# Antibody substitutions against a putative NADH dehydrogenase

The target was a putative NADH dehydrogenase from Actinomycetota: MSEPTSEEAPERMTIVAWSGDLDKMWPTLILGSTGAAYGMRTTIFFTFWGLFPLVRDDVRITGKNTMTKALAGMNRPGISHMKLSKLQMAGAGPWMMKKLARDDKVTDPKELLDMCLELDVNLWPCEMTMEMLGLRQDQLIDGVGTPVGAATALSEMSKSQINLFI

The starting antibody Fv, with its heavy chain (HC) and light chain (LC) each numbered sequentially, was: VH: EVQLVQSGAEVKKPGASVKVSCKASGYISNANLAHWVRQAPGQGLEWIGGIVPLPGLTYYRRKFQGRVTMTADTSTSTVYMELSSLRSEDTAVYYCARESKDKGTQIYLIDYWGQGTLVTVSS VL: DVQVTQSPSSLSASVGDRVTITCRSSQSIRELRRNADYSWYLHKPGKAPQLLIYDDTRRASGVPDRFSGSGSGTDFTLTISSLQPEDFATYYCLQELGNDYTFGQGTKVEIK

A model of the two together, with the target as the first chain:
């Protein structure tokens, strides 16, 4: 059996993260940090509600118009404020999930995000989402790239051997 | 500012091996690819392969597969290329190059280059 | 393996001339459309290669604006709008396709 050539080994992974729900962001950050730890050039494109975990926890989004302000008020940004897609139970679900992870020594999402930053994962915020919600770069955590459009994200995906929508 | 310093020139006989080192001064992420490129006399630049220093994932041009080994020592910020079963046509200047990532756009570029190491293979 | 052909292989020009160098890949247009990036290097004897253009069109830091990159399909070009005395050198394109990096054979730009 011949050894794999460099042309056959995975080189790049791109994850589109469009949900900010805890149970979806957690595996996104696990795969992102793991890909980077294995030496893959790893990019996460954060779009729509998936962008919210990159917003600093102390930020409140006011939006550009009444509709945007209402949407932002209904979904608080910040990685500490993620909700579950199921079993939200007024916050009890996310708290119980995080407690189970701590009790079983599973790395929580904040720690995984920090690992992504340490491992030089590309964190690409969606330009359209930032415009729609009135978000500025200085409202995002440190280490996030400048806003990226869909054409650039698709270009990166076309160069990636692994592409995931989570 | 990052500088790449390579080991000195080597003279080798056919069939021997050579190991060239490339040490970075200044910060370069261990997640950024390190490349090896050579130029034989009268020829153009030729990519040999590269390594992601952490975790040591390597990529080799098919022409060199089986003769080249690239390694990295992250504690000393040094990458190595070893080429075995040397032939006279392996006489060349060998360069290391390192990628950096633009902080804003997070687009990669190969912008740091070592001074080159002349390897001469003669009987 | 992919072959990347530069044209011309050499040229003679005067200071102030506009110079255009083209790279063409042997890969099918389908394989190249969205998967390859191009960069351009300047190389003088006794010196390390110097990056001019990356990601097809982006100028590296400190590179004068007389250098520009462009391309579509399988053809990518480097243009020097007004050649200066320091620009007489050998120029190489580099195609990045996945984890496969391929230099063109080089274009020597000589003083006329």
């Amino acid at each position: 059996m011949s050894e794999p050539t460099s042309e056959e080994a995975p080189e790049r992974m791109t994850i589109v993260a469009w949900s900010g729900d805890l149970d979806k962001m957690w595996p996104t950050l696990i795969l992102g940090s793991t890909g980077a730890a294995y030496g893959m050039r790893t990019t996460i494109f954060f779009t729509f509600w998936g962008l919210f975990p990159l917003v600093r926890d102390d930020v409140r989004i006011t939006g550009k118009n009444t509709m945007t302000k209402a949407l932002a008020g209904m979904n608080r940004p910040g990685i500490s404020h993620m909700k579950l897609s199921k079993l939200q139970m007024a916050g009890a679900g996310p708290w119980m999930m995080k407690k189970l992870a701590r009790d079983d020594k599973v790395t929580d999402p904040k720690e995984l995000l920090d690992m992504c930053l340490e491992l030089d994962v590309n964190l690409w915020p969606c330009e359209m989402t930032m415009e729609m919600l009135g978000l500025r770069q200085d409202q995002l955590i440190d280490g996030v790239g400048t806003p990226v459009g869909a054409a650039t994200a698709l270009s990166e995906m076309s160069k990636s051997q692994i592409n995931l929508f989570i | 500012e990052v500088q790449l310093v390579q080991s000195g020139a080597e003279v080798k006989k056919p069939g021997a091996s050579v190991k060239v080192s490339c040490k970075a001064s200044g910060y370069i992420s261990n997640a950024n690819l390190a490349h090896w490129v050579r130029q034989a006399p009268g020829q153009g630049l030729e990519w040999i392969g590269g390594i992601v220093p952490l975790p040591g994932l390597t990529y080799y041009r098919r022409k060199f597969q089986g003769r080249v080994t690239m390694t990295a020592d992250t504690s000393t910020s040094t990458v190595y290329m070893e080429l075995s079963s040397l032939r006279s046509e392996d006489t060349a200047v060998y360069y290391c190059a390192r990628e950096s990532k633009d902080k804003g756009t997070q687009i990669y570029l190969i912008d740091y280059w070592g001074q080159g190491t002349l390897v001469t293979v003669s009987s | 393996d992919v072959q990347v052909t530069q044209s011309p292989s050499s040229l003679s020009a005067s200071v102030g001339d506009r110079v255009t160098i083209t790279c063409r890949s042997s890969q099918s247009i389908r394989e190249l459309r969205r998967n390859a990036d191009y960069s351009w290097y300047l190389h003088k004897p006794g010196k390390a290669p110097q990056l001019l253009i990356y990601d097809d069109t982006r100028r590296a830091s400190g590179v004068p604006d007389r250098f520009s990159g462009s391309g579509s399909g399988t053809d990518f070009t480097l243009t020097i709008s007004s050649l200066q005395p320091e620009d007489f050198a050998t120029y190489y394109c580099l195609q990045e396709l996945g984890n496969d990096y391929t230099f063109g054979q080089g274009t020597k730009v000589e003083i006329k």

All structures and outcomes described here were computed, and none was measured in an experiment.

## The light-chain loops

The first trial, R to D at LC position 34, was predicted to be very harmful. This CDR-L1 arginine had only grazed target S158 and K159, yet the variant could not be placed reliably on the target. The charge reversal may have mattered, but such faint contacts did not explain so large an effect.

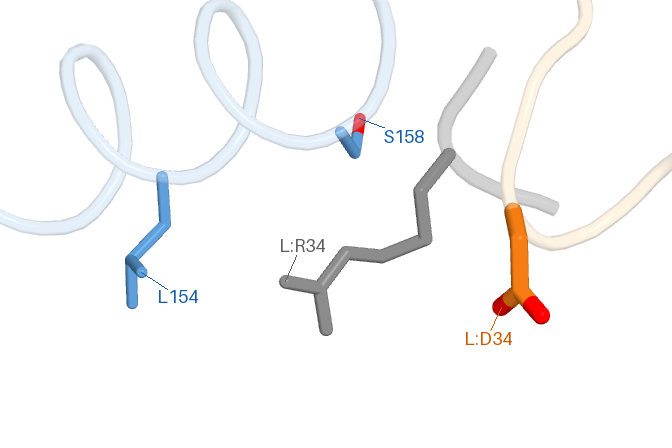
R to D at LC position 34 near target L154 and S158, with the old side chain in gray, the new one in orange and target residues in blue. Only one of the repeated predictions is pictured each time, with dashes for its possible hydrogen bonds; the text counts only contacts that most of the models share.

Trial 2 combined S to D at HC position 29 with N to D at LC position 99, and the modelled interaction got much weaker. HC S29 had brushed target D120, while LC N99 had rested against target E11 and hydrogen-bonded to it through its own backbone. No dependable complex emerged. Both substitutions put an acid near a target acid, so repulsion was plausible, but neither could be blamed individually.

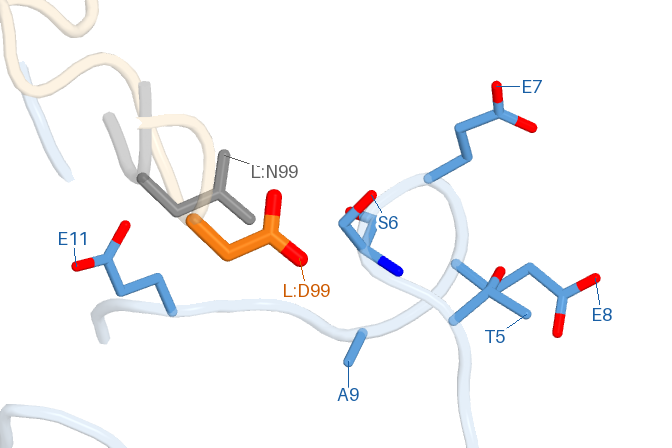
N to D at LC position 99, with target T5 through A9 and E11.

## Heavy-chain packing surfaces

In trial 3, Y to L at HC position 108 together with N to Q at LC position 35 was predicted to be severely damaging. HC Y108 had lain against target R41, and LC N35 had lightly touched target S158 and K159. An aromatic ring suits the flat, charged end of arginine, but with paired substitutions and no trustworthy model of the variant, the cause remained open.

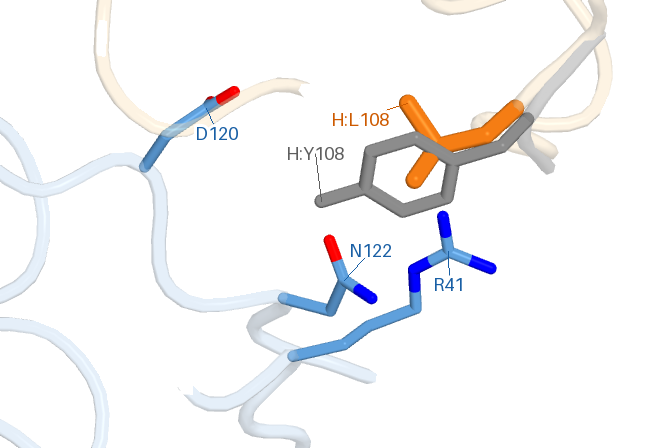
Y to L at HC position 108, overlaid on the parent's pose beside target R41, D120 and N122.

With P to M at HC position 55, the design in trial 4 was predicted to bind far worse. The compact CDR-H2 proline had sat against target A37 and Y38, and the methionine variant found no convincing position on the target. A long side chain may have been too much for this close approach.

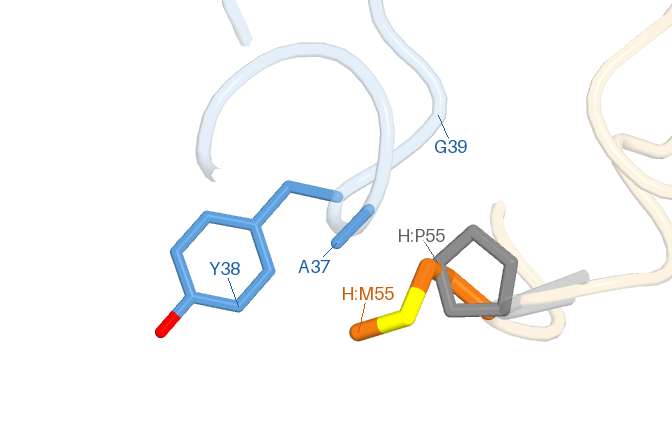
P to M at HC position 55, with target A37, Y38 and G39.

## The target's C-terminal helix and nearby loop

Trial 5, N to K at LC position 35, was predicted to be helpful, and this variant became the parent sequence. Where asparagine had made only glancing contact, lysine packed against target S158 and K159, hydrogen-bonded to S155 and formed a backbone-to-backbone hydrogen bond with S158. Elsewhere, HC L57 gained contact with target A9. The closer fit along the helix apparently outweighed having a positive charge near target K159.

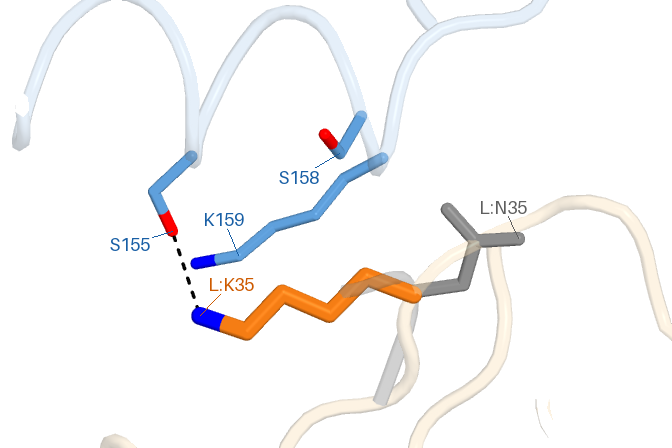
N to K at LC position 35, with target S155, S158 and K159.

G to L at HC position 104 and R to T at LC position 34, tested together in trial 6, made the modelled interaction far weaker. The backbone of HC G104 had hydrogen-bonded to both the backbone and side chain of target T146, and in this parent LC R34 formed a salt bridge with target E11. The variant gave no reliable complex. Disturbing either site could have contributed.

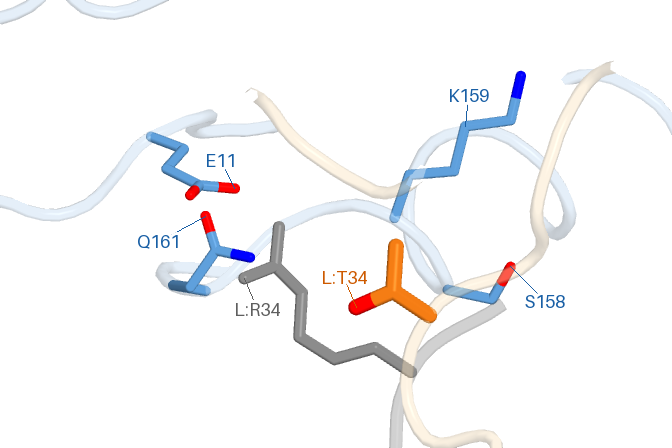
R to T at LC position 34, with target E11, S158, K159 and Q161.

## The heavy-chain loops

Trial 7 paired L to R at HC position 33 with P to A at HC position 55. The pair was predicted to be advantageous, and both entered the parent sequence. HC L33 had made no steady contact, whereas arginine reached the backbone of target E11 with a hydrogen bond, despite lying near the like-charged R41. HC P55 had packed against target Y38 and G39, and alanine kept the Y38 contact. HC Q106 also gained a backbone hydrogen bond to target N122. The benefit could have come from arginine's reach, alanine's small size or both.

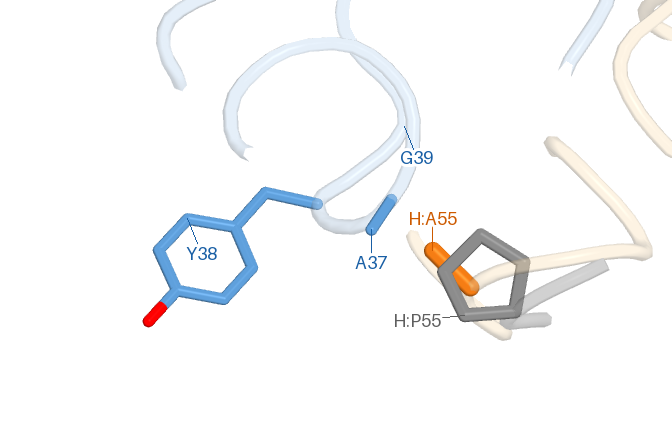
P to A at HC position 55, with target A37, Y38 and G39.

In trial 8, G to E at HC position 104 was predicted to be harmful. Glutamate preserved the backbone hydrogen bonds to target T146 and added packing against it, while LC K35 no longer held its charge close to target K159. These contacts did not explain the loss. Glycine can adopt backbone angles that strain other residues, so CDR-H3 may have needed that freedom here.

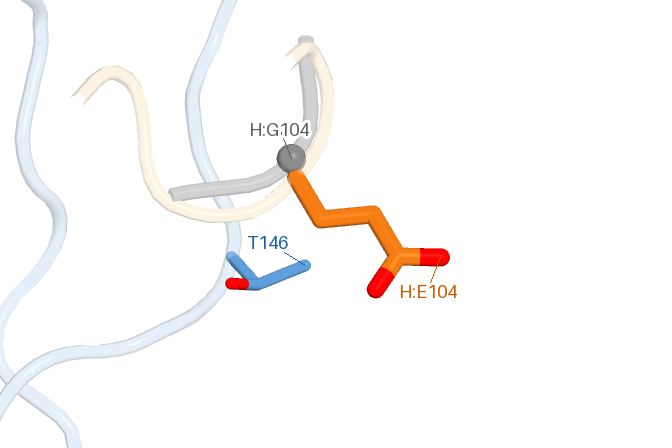
G to E at HC position 104, beside target T146.

## The target's N-terminal segment

N to W at LC position 99 strengthened the modelled interaction in trial 9 and was carried forward. In the parent sequence, this CDR-L3 asparagine had simply leaned on target E11. Tryptophan retained that packing and added a hydrogen bond to the backbone of target A9, while HC R33 gained a salt bridge with target E11. The indole ring offers both a broad surface and a hydrogen-bond donor, which probably suited this stretch of loop.

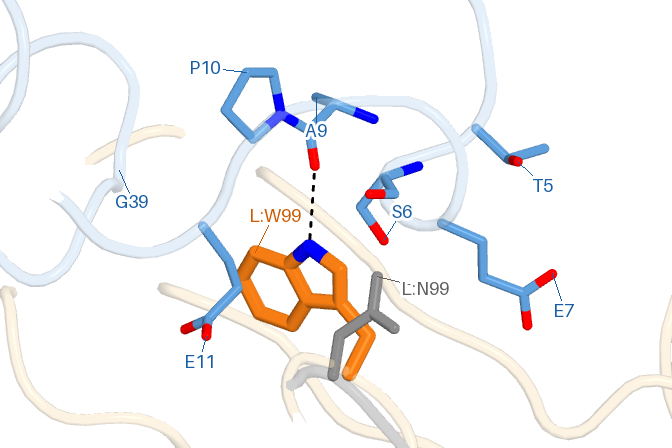
N to W at LC position 99, with target residues including S6, A9, P10 and E11.

## The target's strands and their surroundings

Trial 10 introduced E to Y at HC position 99, and the variant was predicted to bind worse. Glutamate had formed a salt bridge with target R41, against which tyrosine merely packed. HC R33 gained hydrogen bonds to the backbones of target E11 and G39, and HC V52 came to rest on that glycine, but HC L54 and L57 lost their respective contacts with target L119 and G39. The gains seemingly could not repay the lost charge pair and leucine packing.

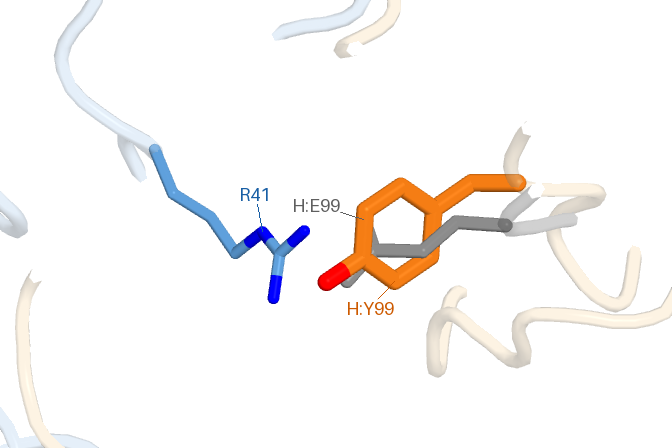
E to Y at HC position 99, beside target R41.

For trial 11, L to I at HC position 54 with T to F at HC position 105 was predicted to be highly damaging. HC L54 had made hydrophobic contact with target L119, and HC T105 had skimmed target W124 and T146. The variant's placement was too uncertain to read new contacts. Isoleucine's branching near the backbone or phenylalanine's bulk might have spoiled the fit, but the trial did not separate them.

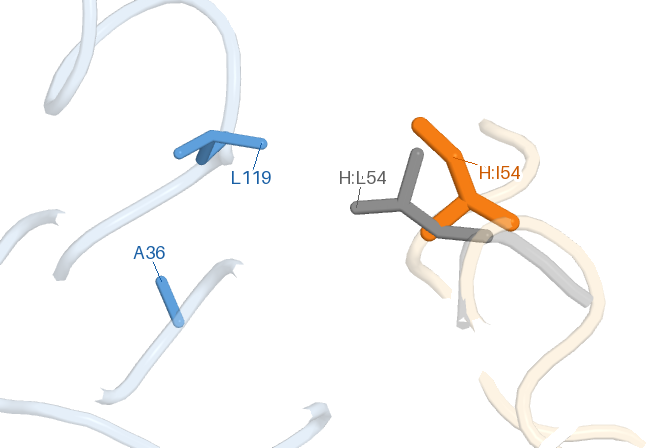
L to I at HC position 54, overlaid on the parent's pose beside target A36 and L119.

I to L at HC position 107 was predicted to be harmless in trial 12, but brought no advantage and was not kept. Isoleucine had lacked a consistent target contact. Leucine packed against target W124, and HC Y108 gained a hydrogen bond to target N122. Extra contacts in a model therefore did not necessarily mean a better design.

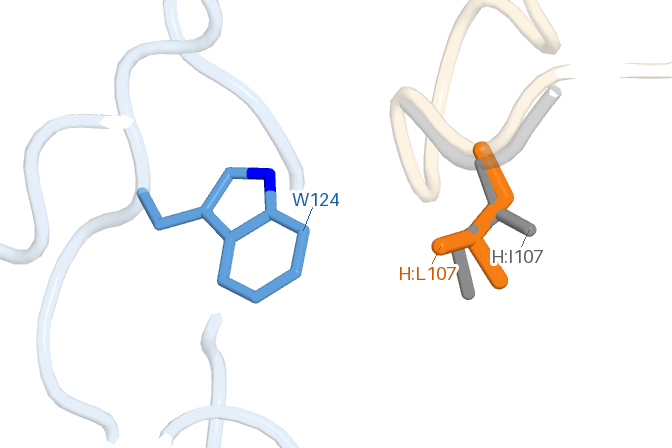
I to L at HC position 107, beside target W124.

Trial 13, Y to E at HC position 108, left the modelled interaction essentially unchanged, so the parent sequence kept tyrosine. Glutamate still packed against target R41 and added salt bridges with R12 and R41. HC R33 gained hydrogen bonds to the backbones of target E11 and G39 and packing against R41, while HC L57 lost contact with target G39. The cost of stripping water from a charged group may have offset the new pairings.

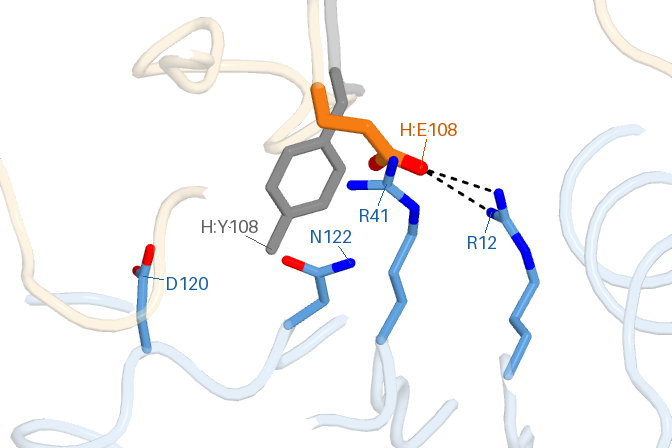
Y to E at HC position 108, with target R12, R41, D120 and N122.

## Around target E11

In trial 14, R to H at HC position 33 was predicted to be tolerated, without a gain that would change the parent sequence. Arginine had formed a salt bridge with target E11 but sat close to the positive R12 and R41. Histidine only brushed target G39 and R41. Meanwhile, LC W99 gained packing against target S6 and P10, LC Y101 hydrogen-bonded to target R41, and HC L57 lost target G39. Giving up both attraction and repulsion, along with these adjustments, may have evened out.

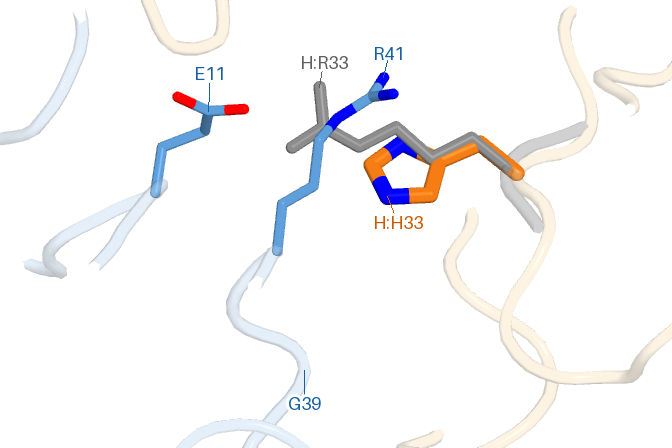
R to H at HC position 33, with target E11, G39 and R41.

With R to S at LC position 34, the variant in trial 15 was predicted to bind about as well as the parent sequence and was not adopted. Arginine had formed a salt bridge with target E11, hydrogen-bonded to the K159 backbone and packed against Q161, while lying near the like-charged R12. Serine only packed against target K159. Relief from repulsion perhaps compensated, and arginine appeared dispensable in this background.

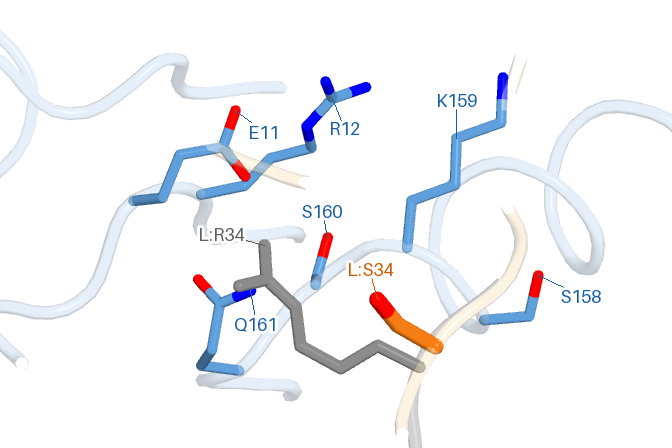
R to S at LC position 34, with target E11, R12 and S158 through Q161.

## The whole interface

The best design was the parent sequence established in trial 9, which was predicted to bind far better than the start. It carried L to R at HC position 33, P to A at HC position 55, N to K at LC position 35 and N to W at LC position 99. Its interface was modelled with moderate confidence.

Its sequence was: VH: EVQLVQSGAEVKKPGASVKVSCKASGYISNANRAHWVRQAPGQGLEWIGGIVPLAGLTYYRRKFQGRVTMTADTSTSTVYMELSSLRSEDTAVYYCARESKDKGTQIYLIDYWGQGTLVTVSS VL: DVQVTQSPSSLSASVGDRVTITCRSSQSIRELRRKADYSWYLHKPGKAPQLLIYDDTRRASGVPDRFSGSGSGTDFTLTISSLQPEDFATYYCLQELGWDYTFGQGTKVEIK

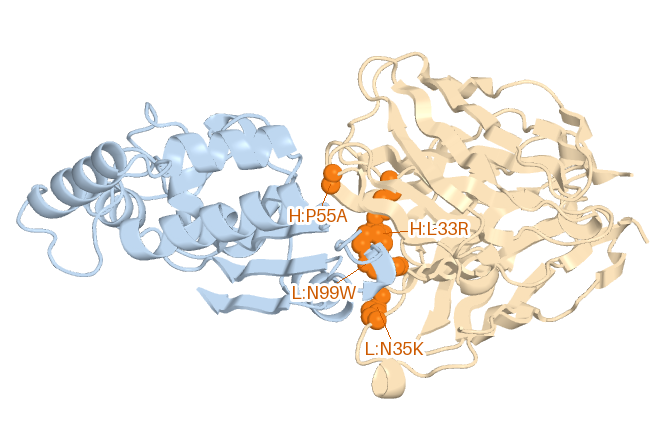
The final complex, with the target in pale blue, the binder in pale orange and side chains that differ from the start as orange spheres.

The predictions favored acidic residues facing the target's basic ones. HC E99 paired with target R41, LC E96 with target R12 and R41, and LC D37 and D55 with target K159, although only HC E99 was tested. In CDR-H3, glycine was preferred at HC position 104 against target T146. The untested HC K101 and Q106 supplied polar contacts and packing around target D120 to W124.

Elsewhere, the models favored lysine at LC position 35 along the target helix, tryptophan at LC position 99 beside target A9 and E11, and a compact residue at HC position 55 against target Y38. There was more latitude at HC position 108 (Y or E), HC position 107 (I or L), HC position 33 (R or H) and LC position 34 (R or S).

The predictions argued against methionine at HC position 55, tyrosine at HC position 99, and an acid at HC position 104 or LC position 34. Placing new acids beside target E11 or D120 also looked unfavorable, though that warning rested on substitutions tested together.